# Worked Problems in Nanobody Design: Binding a DUF892 Family Protein

Target, a DUF892 family protein from Hyphomicrobiales (possibly one domain of it): MSEDHNAEFDCAGADSLESRAMALVNPASGLANDFLNVYNEILMLIELLPTMPELADDIAAWRPTSYRAYFLQSPLPGSAEALSVYARLDPGFRALFEASVEKLAECGVGAVDAISRAVASGAGDCGEQISEICAQATAHLRGRLHAAELLINHGHLVEGRDPQAIANELFSAA
Starting binder, a nanobody of 114 residues: DVQLQESGGGLVQAGGSLRLSCAASGSISGFFIMGWWRQAPGKEREFVARITNNGSIKLADSVKGRFTISIDSAENTLALQMNRLKPEDTAVYYCFALQGGAYWGQGTQVTVSS

Computed backbone of the complex, before any changes:
């Protein structure tokens, strides 16, 4: 047992849980940046498509995920602990983050749809046309990704403020 | 930053086998896609095979049934097993990784004589 002297607050167990979560989550927010890898992946695929048209199938197969679903399926050490931290976040802040993720997911799906239509119409045969479609898609995705990143990176710096005001500030940066 | 180094290329007679390896300097446990493309003289680079971080495999139609792609996480390598090689498989083979950026190896020559 740890040097902590209260069995009801088994610090070894509790410290281990929070220590593992804190190795994965950003302390500013209690959120894990790793979640955004799903969206960074589609962004990178879209950027590469004009020079690597074989990736069109990987773009078409891409699906958004929620924060919870991501960590339920994740093999990363600390994923279960990160979900426990997520469940204990301030509900207003969590709702703000989920709204940002919803917009990011919508943007990702829209990009996949637009690119799939362009590929089907033969725009992939002209690299300049597909390049412009991909550039527009990545610009929109980057904006939504940046908004989500700001919440993960700056959550604690806005502690105690109205969650709606925080959202308005962070979303306007996109 | 990931650096990729191919090995295992060489000269082989038609019907033979070769195994290409691609060593990565960074951890490939975080990759999204790794794969092999090839380029014959005077031709555009063409897709051969790729594997994703969830184990999904895609092979070009021209190599299905003959080539196998795999990851050895312990050795931090990507492999391409090439069986029943044909003269049309002659090309420079490039390793590719998508892992926080797009990375290419320098290429390894495979020559299949008739």
């Amino acid at each position: 047992m740890s040097e902590d002297h209260n069995a009801e607050f088994d610090c070894a167990g509790a410290d281990s849980l929070e220590s593992r979560a804190m190795a994965l989550v950003n302390p500013a927010s209690g959120l894990a940046n790793d979640f955004l890898n799903v969206y960074n992946e589609i962004l990178m695929l879209i950027e590469l498509l004009p020079t690597m048209p074989e990736l069109a199938d990987d773009i078409a197969a891409w699906r958004p995920t929620s924060y919870r679903a991501y960590f339920l399926q994740s093999p990363l050490p600390g994923s279960a602990e990160a979900l426990s931290v997520y469940a204990r976040l301030d509900p207003g802040f969590r709702a703000l983050f989920e709204a940002s993720v919803e917009k990011l997911a919508e943007c990702g799906v829209g990009a996949v749809d637009a690119i799939s239509r362009a590929v089907a119409s033969g725009a992939g045969d002209c690299g300049e046309q597909i390049s412009e479609i991909c550039a527009q898609a990545t610009a929109h995705l980057r904006g939504r990704l940046h908004a989500a990143e700001l919440l993960i990176n700056h959550g604690h710096l806005v502690e105690g403020r109205d969650p709606q005001a925080i959202a308005n500030e962070l979303f306007s940066a996109a | 930053d990931v650096q990729l180094q191919e090995s295992g290329g060489g000269l082989v007679q038609a019907g033979g086998s070769l195994r290409l390896s691609c060593a990565a300097s960074g951890s490939i446990s975080g990759f999204f896609i790794m794969g092999w493309w090839r380029q014959a003289p005077g031709k555009e680079r063409e897709f051969v095979a790729r594997i994703t971080n969830n184990g999904s495999i895609k092979l070009a139609d021209s190599v299905k049934g003959r080539f196998t792609i795999s990851i050895d996480s312990a050795e931090n390598t990507l492999a391409l097993q090439m069986n029943r090689l044909k003269p049309e498989d002659t090309a420079v083979y490039y390793c590719f990784a998508l892992q926080g950026g797009a990375y290419w190896g320098q290429g390894t020559q495979v020559t299949v004589s008739s």

No one has made or tested any binder described here; every structure and every effect on binding is a computed prediction.

Binder residues are numbered sequentially along the chain shown, not by an antibody scheme. A mutation such as p.Phe96Trp replaces Phe96 of the binder with tryptophan.

The site on the target is mostly helical and mixes acidic residues with nonpolar ones. In the starting model, binder Arg50 and Lys58, both in CDR2, form salt bridges with target Asp58 and Asp57. Binder Phe32 in CDR1 lies against target Glu41 and Leu45. From CDR3, Phe96 covers target Met52, Leu98 covers Met44 and Leu48, and Ala102 touches Leu48. Three framework residues join in: Trp37 packs against target Met52 and hydrogen-bonds to Glu54, Phe47 packs against Glu54, and Trp104 against Met52.

Each candidate below is compared with the template, meaning the best design so far. The first template is the starting binder.

## p.Phe96Trp

Q: Phe96, in CDR3, packs against target Met52. Could p.Phe96Trp weaken the interaction with the target?

A: Yes, it likely weakens it, and the template stays as it was. The model no longer places the binder reliably, so no contact can be read for Trp96. Tryptophan is also aromatic but larger, and the extra bulk may not fit beside Met52.

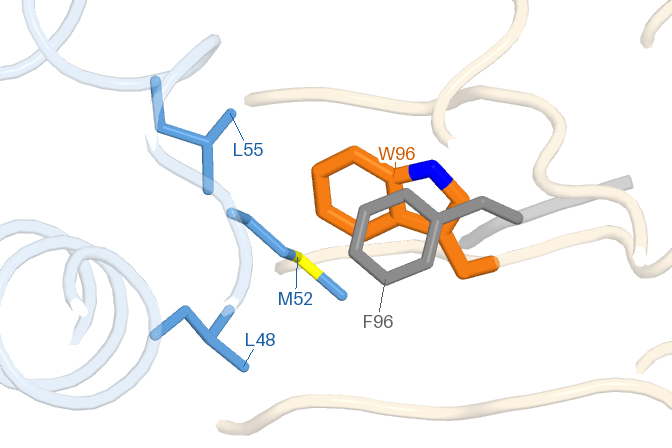
Close-up of p.Phe96Trp, old side chain gray and new one orange, with target Leu48, Met52 and Leu55 in blue. Dashes in these pictures mark polar contacts in a single prediction; the text counts only contacts that most of the models share.

## p.Leu98Arg, p.Gly100Arg and p.Ala102Val

Q: All three positions are in CDR3. Leu98 packs against target Met44 and Leu48, Gly100 only grazes Met44, and Ala102 packs against Leu48. How should the variant carrying p.Leu98Arg, p.Gly100Arg and p.Ala102Val be ranked against the template in binding the target?

A: Far below the template, by prediction, so the template is kept. None of the three new side chains has a dependable position in the model. Two added charges facing nonpolar Met44 and Leu48 are a plausible cause, but the mutations came together and the share of each is unknown.

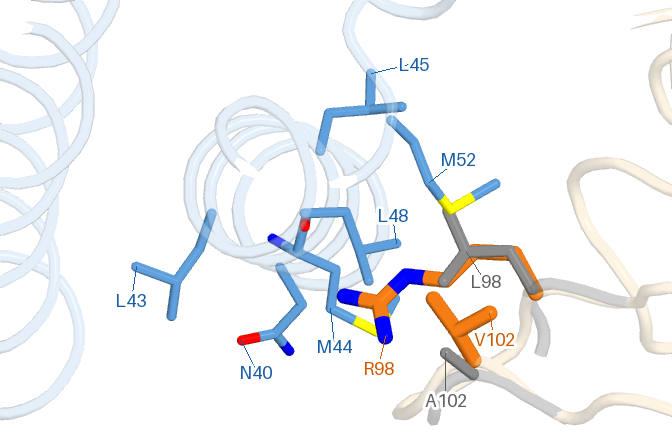
Close-up of p.Leu98Arg and p.Ala102Val, the variant laid onto the earlier design's pose, with target Asn40, Leu43, Met44, Leu45, Leu48 and Met52.

## p.Phe96Ser

Q: Here is Phe96 again, the CDR3 residue against target Met52, now exchanged for a small polar one. Should I prioritize p.Phe96Ser when choosing which binders to make?

A: No, deprioritize it; binding is predicted to fall by a large margin. The template does not change. Ser96 has no trustworthy placement against the target. Serine is too small and too polar to replace the nonpolar surface of phenylalanine, which probably matters beside Met52.

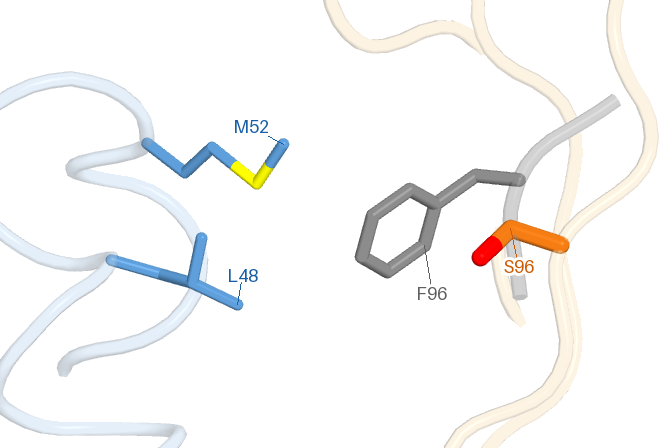
Close-up of p.Phe96Ser, with target Leu48 and Met52.

## p.Gly101Asn

Q: Gly101, in CDR3, makes only a marginal contact with target Met44. How would you describe the impact of p.Gly101Asn on binding?

A: Negligible, most likely, and the template carries on without it. Asn101 still just grazes Met44. Around it, binder Trp37 gains packing on target Leu55, Phe96 gains packing on Leu48, and the backbone of Gly100 hydrogen-bonds to Glu41, while Leu98 loses its contact with Leu48. These shifts seem to bring no net predicted benefit, perhaps because the mutated position itself touches so little.

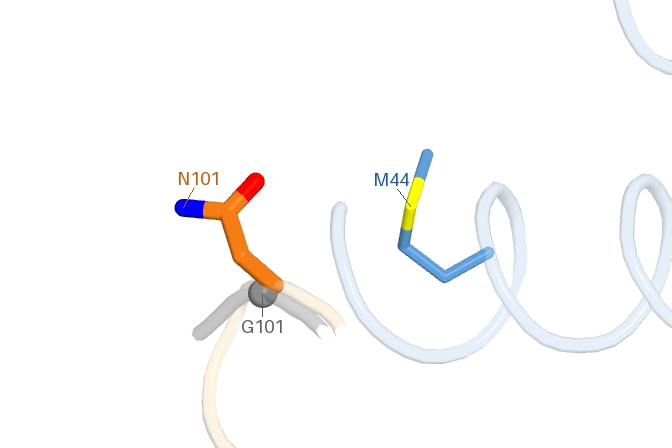
Close-up of p.Gly101Asn, the old binder laid onto the new pose, with target Met44.

## p.Phe32Lys

Q: Phe32, in CDR1, packs against target Glu41 and Leu45. Lysine would bring a positive charge near the acidic Glu41. Would p.Phe32Lys leave the binder binding the target any differently from the template?

A: Yes, more weakly, according to the prediction; the template is unchanged. No reliable pose shows Lys32 pairing with Glu41. One possible reason is that a charged side chain is a poor neighbor for nonpolar Leu45, whatever Glu41 might offer.

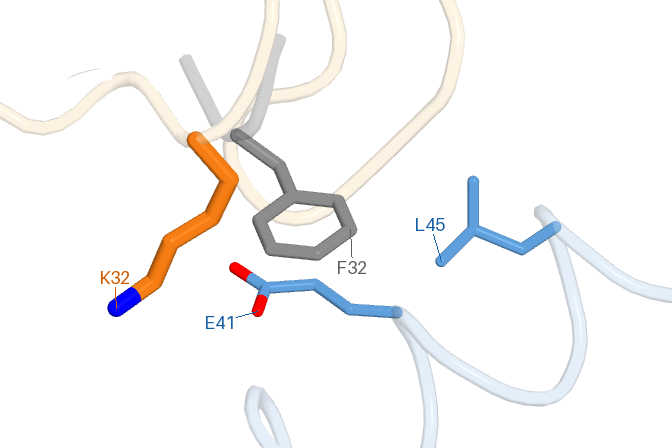
Close-up of p.Phe32Lys, with target Glu41 and Leu45.

## p.Ile28Thr, p.Phe32Leu and p.Ala102Glu

Q: In CDR1, Ile28 has no lasting contact with the target, while Phe32 packs against target Glu41 and Leu45. In CDR3, Ala102 packs against Leu48. Identify the impact of p.Ile28Thr, p.Phe32Leu and p.Ala102Glu together on the binding strength of this binder.

A: Predicted binding strength decreases, and the template remains in place. Leu32 keeps both of the old contacts, and Thr28 still touches nothing steadily. Glu102 is left with only light contact to target Leu48 and Met52. An acidic side chain suits those nonpolar neighbors badly, which may explain the loss, though the three mutations were not separated.

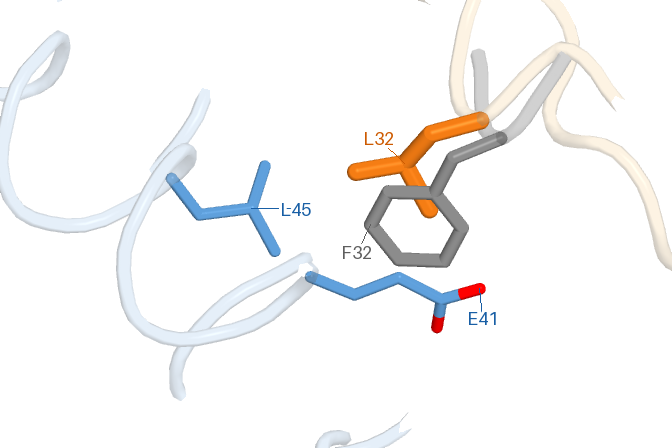
Close-up of p.Phe32Leu, with target Glu41 and Leu45.

## p.Ile33Phe

Q: Ile33, in CDR1, lightly touches target Leu45, Leu55 and Asp58. Could p.Ile33Phe weaken the interaction with the target?

A: Yes, it likely weakens it, so the template keeps its isoleucine. The position of Phe33 at the interface cannot be trusted in the model. Phenylalanine is nonpolar too, but bulkier, and there may be no room for it here.

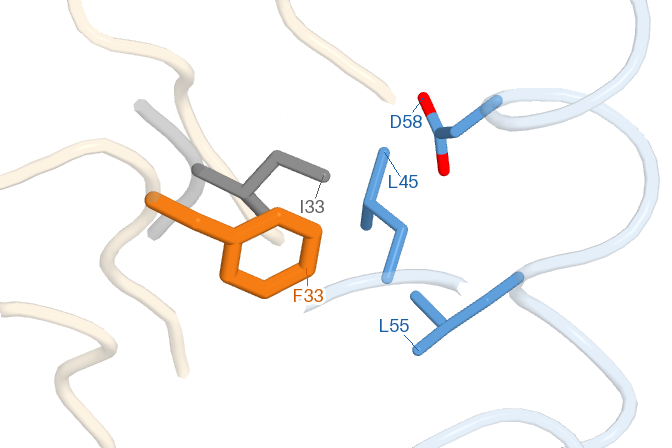
Close-up of p.Ile33Phe, with target Leu45, Leu55 and Asp58.

## p.Phe32Leu, p.Thr52Arg and p.Ala102Ser

Q: Phe32 in CDR1 packs against target Glu41 and Leu45, Thr52 in CDR2 has a slight contact with Asp58, and Ala102 in CDR3 packs against Leu48. How should the variant with p.Phe32Leu, p.Thr52Arg and p.Ala102Ser be ranked against the template in binding the target?

A: About level with the template, by prediction, and none of the three is carried forward. Leu32 and Ser102 keep the contacts of the residues they replace, and Arg52 forms a salt bridge with target Asp58. A new charge pair would be expected to help, so something else in the set may offset it; the contacts do not show what.

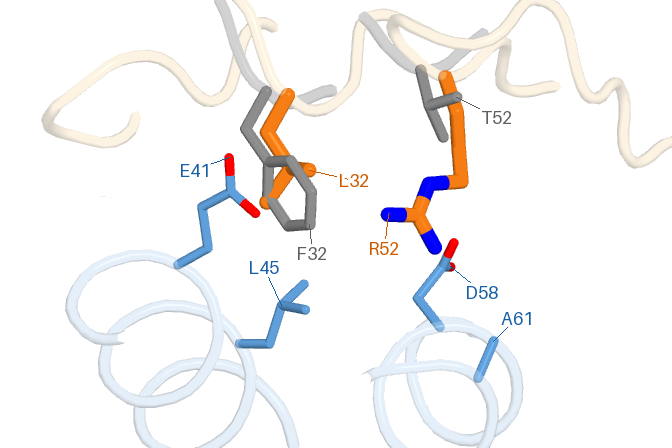
Close-up of p.Phe32Leu and p.Thr52Arg, with target Glu41, Leu45, Asp58 and Ala61.

## p.Phe32Ala, p.Phe96Leu and p.Gly100Asn

Q: Phe32 packs against target Glu41 and Leu45, Phe96 against Met52, and Gly100 grazes Met44. Should I prioritize the combination of p.Phe32Ala, p.Phe96Leu and p.Gly100Asn when choosing which binders to make?

A: No, deprioritize it; binding is predicted to fall steeply. The template stands. The model gives no dependable contacts for any of the three new residues. Two aromatic side chains are lost at once, which may remove too much nonpolar surface, but this candidate cannot say which mutation does the harm.

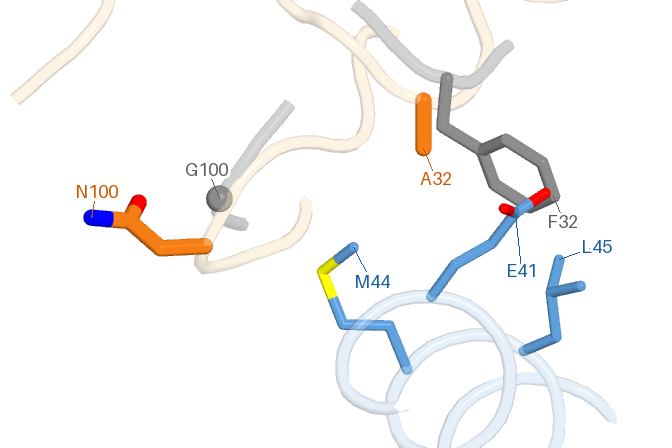
Close-up of p.Phe32Ala and p.Gly100Asn, with target Glu41, Met44 and Leu45.

## p.Arg50Leu

Q: Arg50, in CDR2, forms a salt bridge with target Asp58. How would you describe the impact of p.Arg50Leu on binding?

A: Strongly negative, most likely, and the template retains its arginine. With Leu50 the binder can no longer be placed with confidence. Leucine has no charge and cannot form a salt bridge with Asp58, so losing that pair is the likely cause.

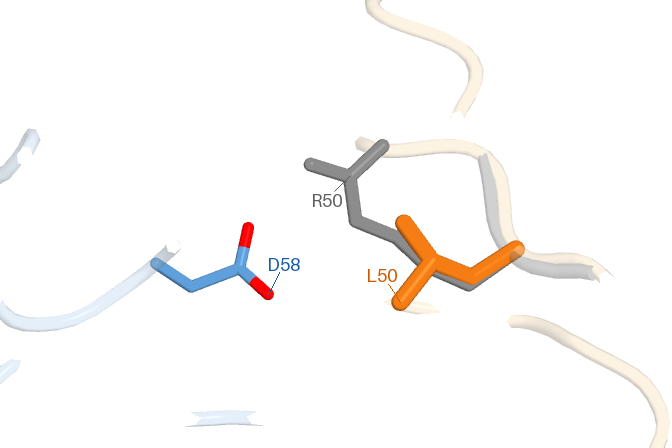
Close-up of p.Arg50Leu, the variant laid onto the earlier design's pose, with target Asp58.

## p.Gly30Arg, p.Gln99Phe and p.Gly101Asp

Q: Neither Gly30 in CDR1 nor Gln99 in CDR3 has a steady contact with the target, and Gly101 in CDR3 only grazes target Met44. Would p.Gly30Arg, p.Gln99Phe and p.Gly101Asp together leave the binder binding the target any differently from the template?

A: Yes, more strongly, by prediction. All three mutations enter the new template. Arg30 forms a salt bridge with target Asp34, whereas Phe99 still has no steady contact and Asp101 still just grazes Met44. The new charge pair is the most visible candidate for the gain, but the mutations were not tried apart.

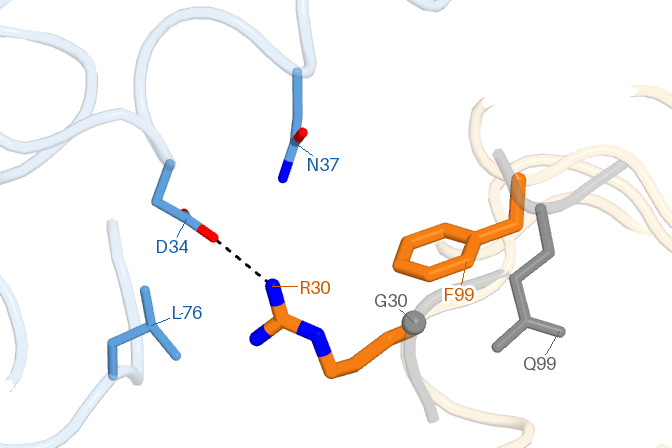
Close-up of p.Gly30Arg and p.Gln99Phe, with target Asp34, Asn37 and Leu76.

## p.Thr52Arg

Q: In the new template, Thr52 of CDR2 still has only a slight contact with target Asp58. Identify the impact of p.Thr52Arg, now on its own, on the binding strength of this binder.

A: Predicted binding strength increases, and Arg52 joins the template. It packs against target Asp58 and forms a salt bridge with it, alongside binder Arg50. Elsewhere, the backbone of Gly100 gains a hydrogen bond to target Glu41, and Ala102 loses its packing on Leu48. The likely reason is the added positive charge beside an acidic residue.

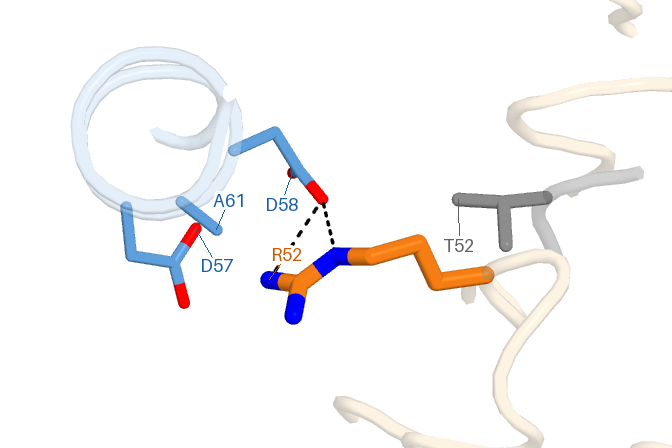
Close-up of p.Thr52Arg, with target Asp57, Asp58 and Ala61.

## p.Leu98Val

Q: In the current template, Leu98 of CDR3 packs against target Glu41, Met44 and Leu45. Could p.Leu98Val weaken the interaction with the target?

A: Yes, it likely weakens it, and the template keeps leucine. Val98 packs only against Glu41, losing Met44 and Leu45. Binder Ile33 gains packing on Leu45, but Trp37 loses Leu55. Valine is nonpolar but smaller, so it probably covers too little of this surface.

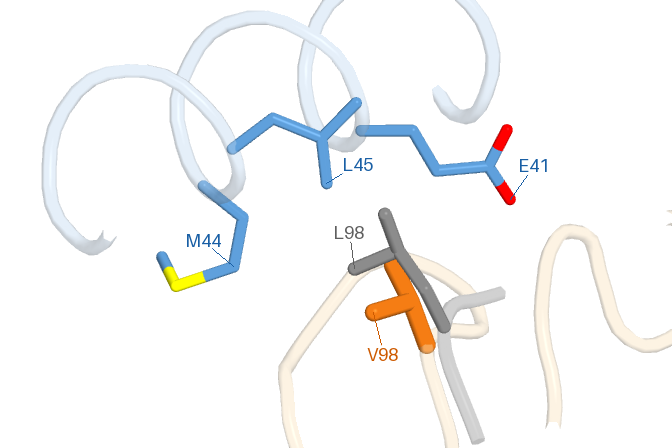
Close-up of p.Leu98Val, with target Glu41, Met44 and Leu45.

## p.Phe32Ala

Q: Phe32, in CDR1, still packs against target Glu41 and Leu45. How should the p.Phe32Ala variant, this time a single mutation, be ranked against the template in binding the target?

A: Above the template, by prediction, so Ala32 is carried forward. It makes only slight contact with target Glu41, and the packing on Leu45 is gone. The contacts therefore do not explain the gain. They suggest only that a large side chain is not required here in the present template.

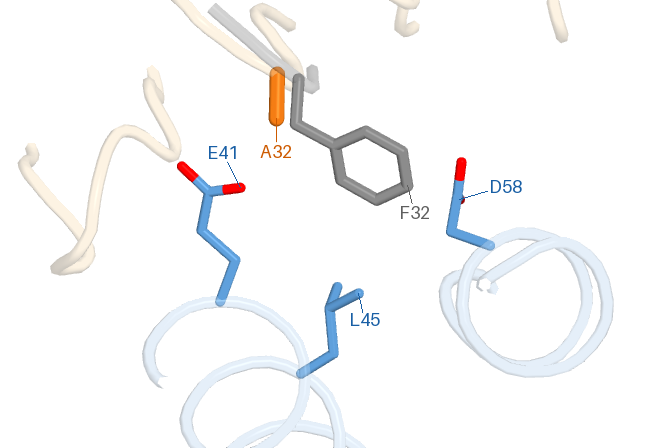
Close-up of p.Phe32Ala, with target Glu41, Leu45 and Asp58.

## p.Phe99Trp

Q: Phe99, in CDR3, now lightly touches target Asn37 and Glu41. Should I prioritize p.Phe99Trp when choosing which binders to make?

A: No, deprioritize it; binding is predicted to fall, and the template keeps phenylalanine. Trp99 packs against target Asn37, and binder Ala32 gains packing on Glu41, so the contacts look no poorer and do not account for the result. The larger aromatic ring may simply fit less well.

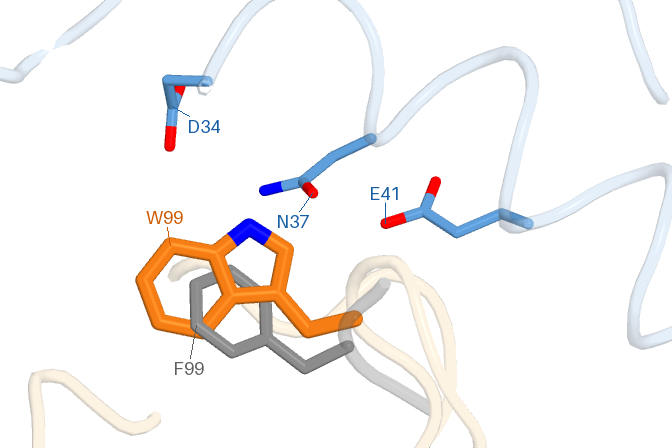
Close-up of p.Phe99Trp, with target Asp34, Asn37 and Glu41.

## p.Ile28Val, p.Ile33Leu and p.Asn53Lys

Q: Ile28 in CDR1 and Asn53 in CDR2 have no steady contact with the target, while Ile33 in CDR1 packs against target Asp58. How would you describe the impact of p.Ile28Val, p.Ile33Leu and p.Asn53Lys on binding?

A: Negligible, most likely, and the template is left as it is. Leu33 packs against Asp58 as Ile33 did, and neither Val28 nor Lys53 finds a steady contact. Binder Ala32 gains packing on Glu41. Leucine matches isoleucine in size and polarity, which probably explains why so little changes.

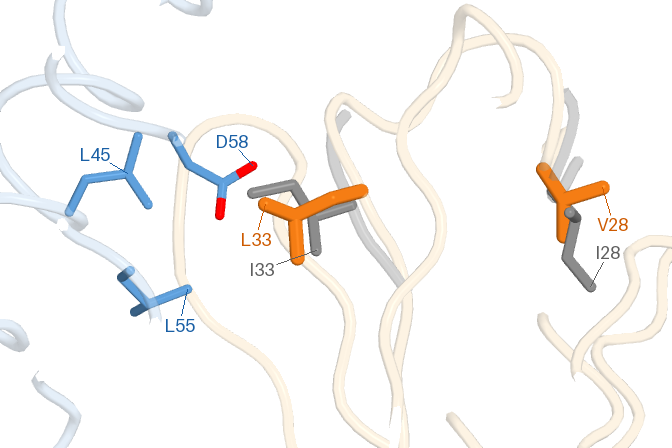
Close-up of p.Ile33Leu and p.Ile28Val, with target Leu45, Leu55 and Asp58.

## The final design

The best design is the last template: the starting binder with p.Gly30Arg, p.Thr52Arg, p.Phe32Ala, p.Gln99Phe and p.Gly101Asp. It is predicted to bind far better than the start, and its modelled interface is a confident one.

Final binder: DVQLQESGGGLVQAGGSLRLSCAASGSISRFAIMGWWRQAPGKEREFVARIRNNGSIKLADSVKGRFTISIDSAENTLALQMNRLKPEDTAVYYCFALFGDAYWGQGTQVTVSS

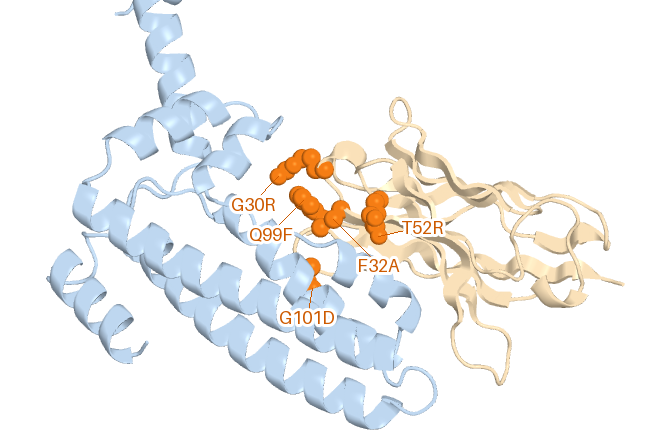
The whole final complex, target pale blue and binder pale orange, with the side chains that differ from the start as orange spheres.

## What this target wants from a binder

Q: Which binder positions carry the interface, and what does each need?

A: The predictions favor positive charge facing the target's acidic residues. In the final model, Arg50 and Arg52 both form salt bridges with target Asp58, Lys58 pairs with Asp57, and Arg30 pairs with Asp34. Replacing Arg50 with leucine is predicted to be very costly. Arg52 helps as a single mutation, though not visibly when it arrived with two others. Arg30 is promising, but its gain is shared with two companions.

The nonpolar part of the site favors side chains of the right size. Position 96 favors phenylalanine: tryptophan and serine each look worse, as does a combination containing leucine. Position 98 favors leucine, since valine covers less, and arginine appears in a combination that fares far worse. Position 33 seems to accept isoleucine or leucine but not phenylalanine. Framework residues Trp37, Phe47 and Trp104 also pack against the target in the final model, though none was varied.

Position 32 needs more caution. Alanine is favored in the later template, lysine is disfavored in the starting one, and leucine keeps the contacts of phenylalanine without a clear benefit. At position 99, phenylalanine is preferred to tryptophan.

Q: What should be avoided?

A: The predictions advise against removing the positive charge at position 50, trimming Leu98, or changing Phe96 to any residue tried so far. They also urge caution about placing charge against target Met44, Leu45 and Leu48, although most of that evidence comes from combined mutations.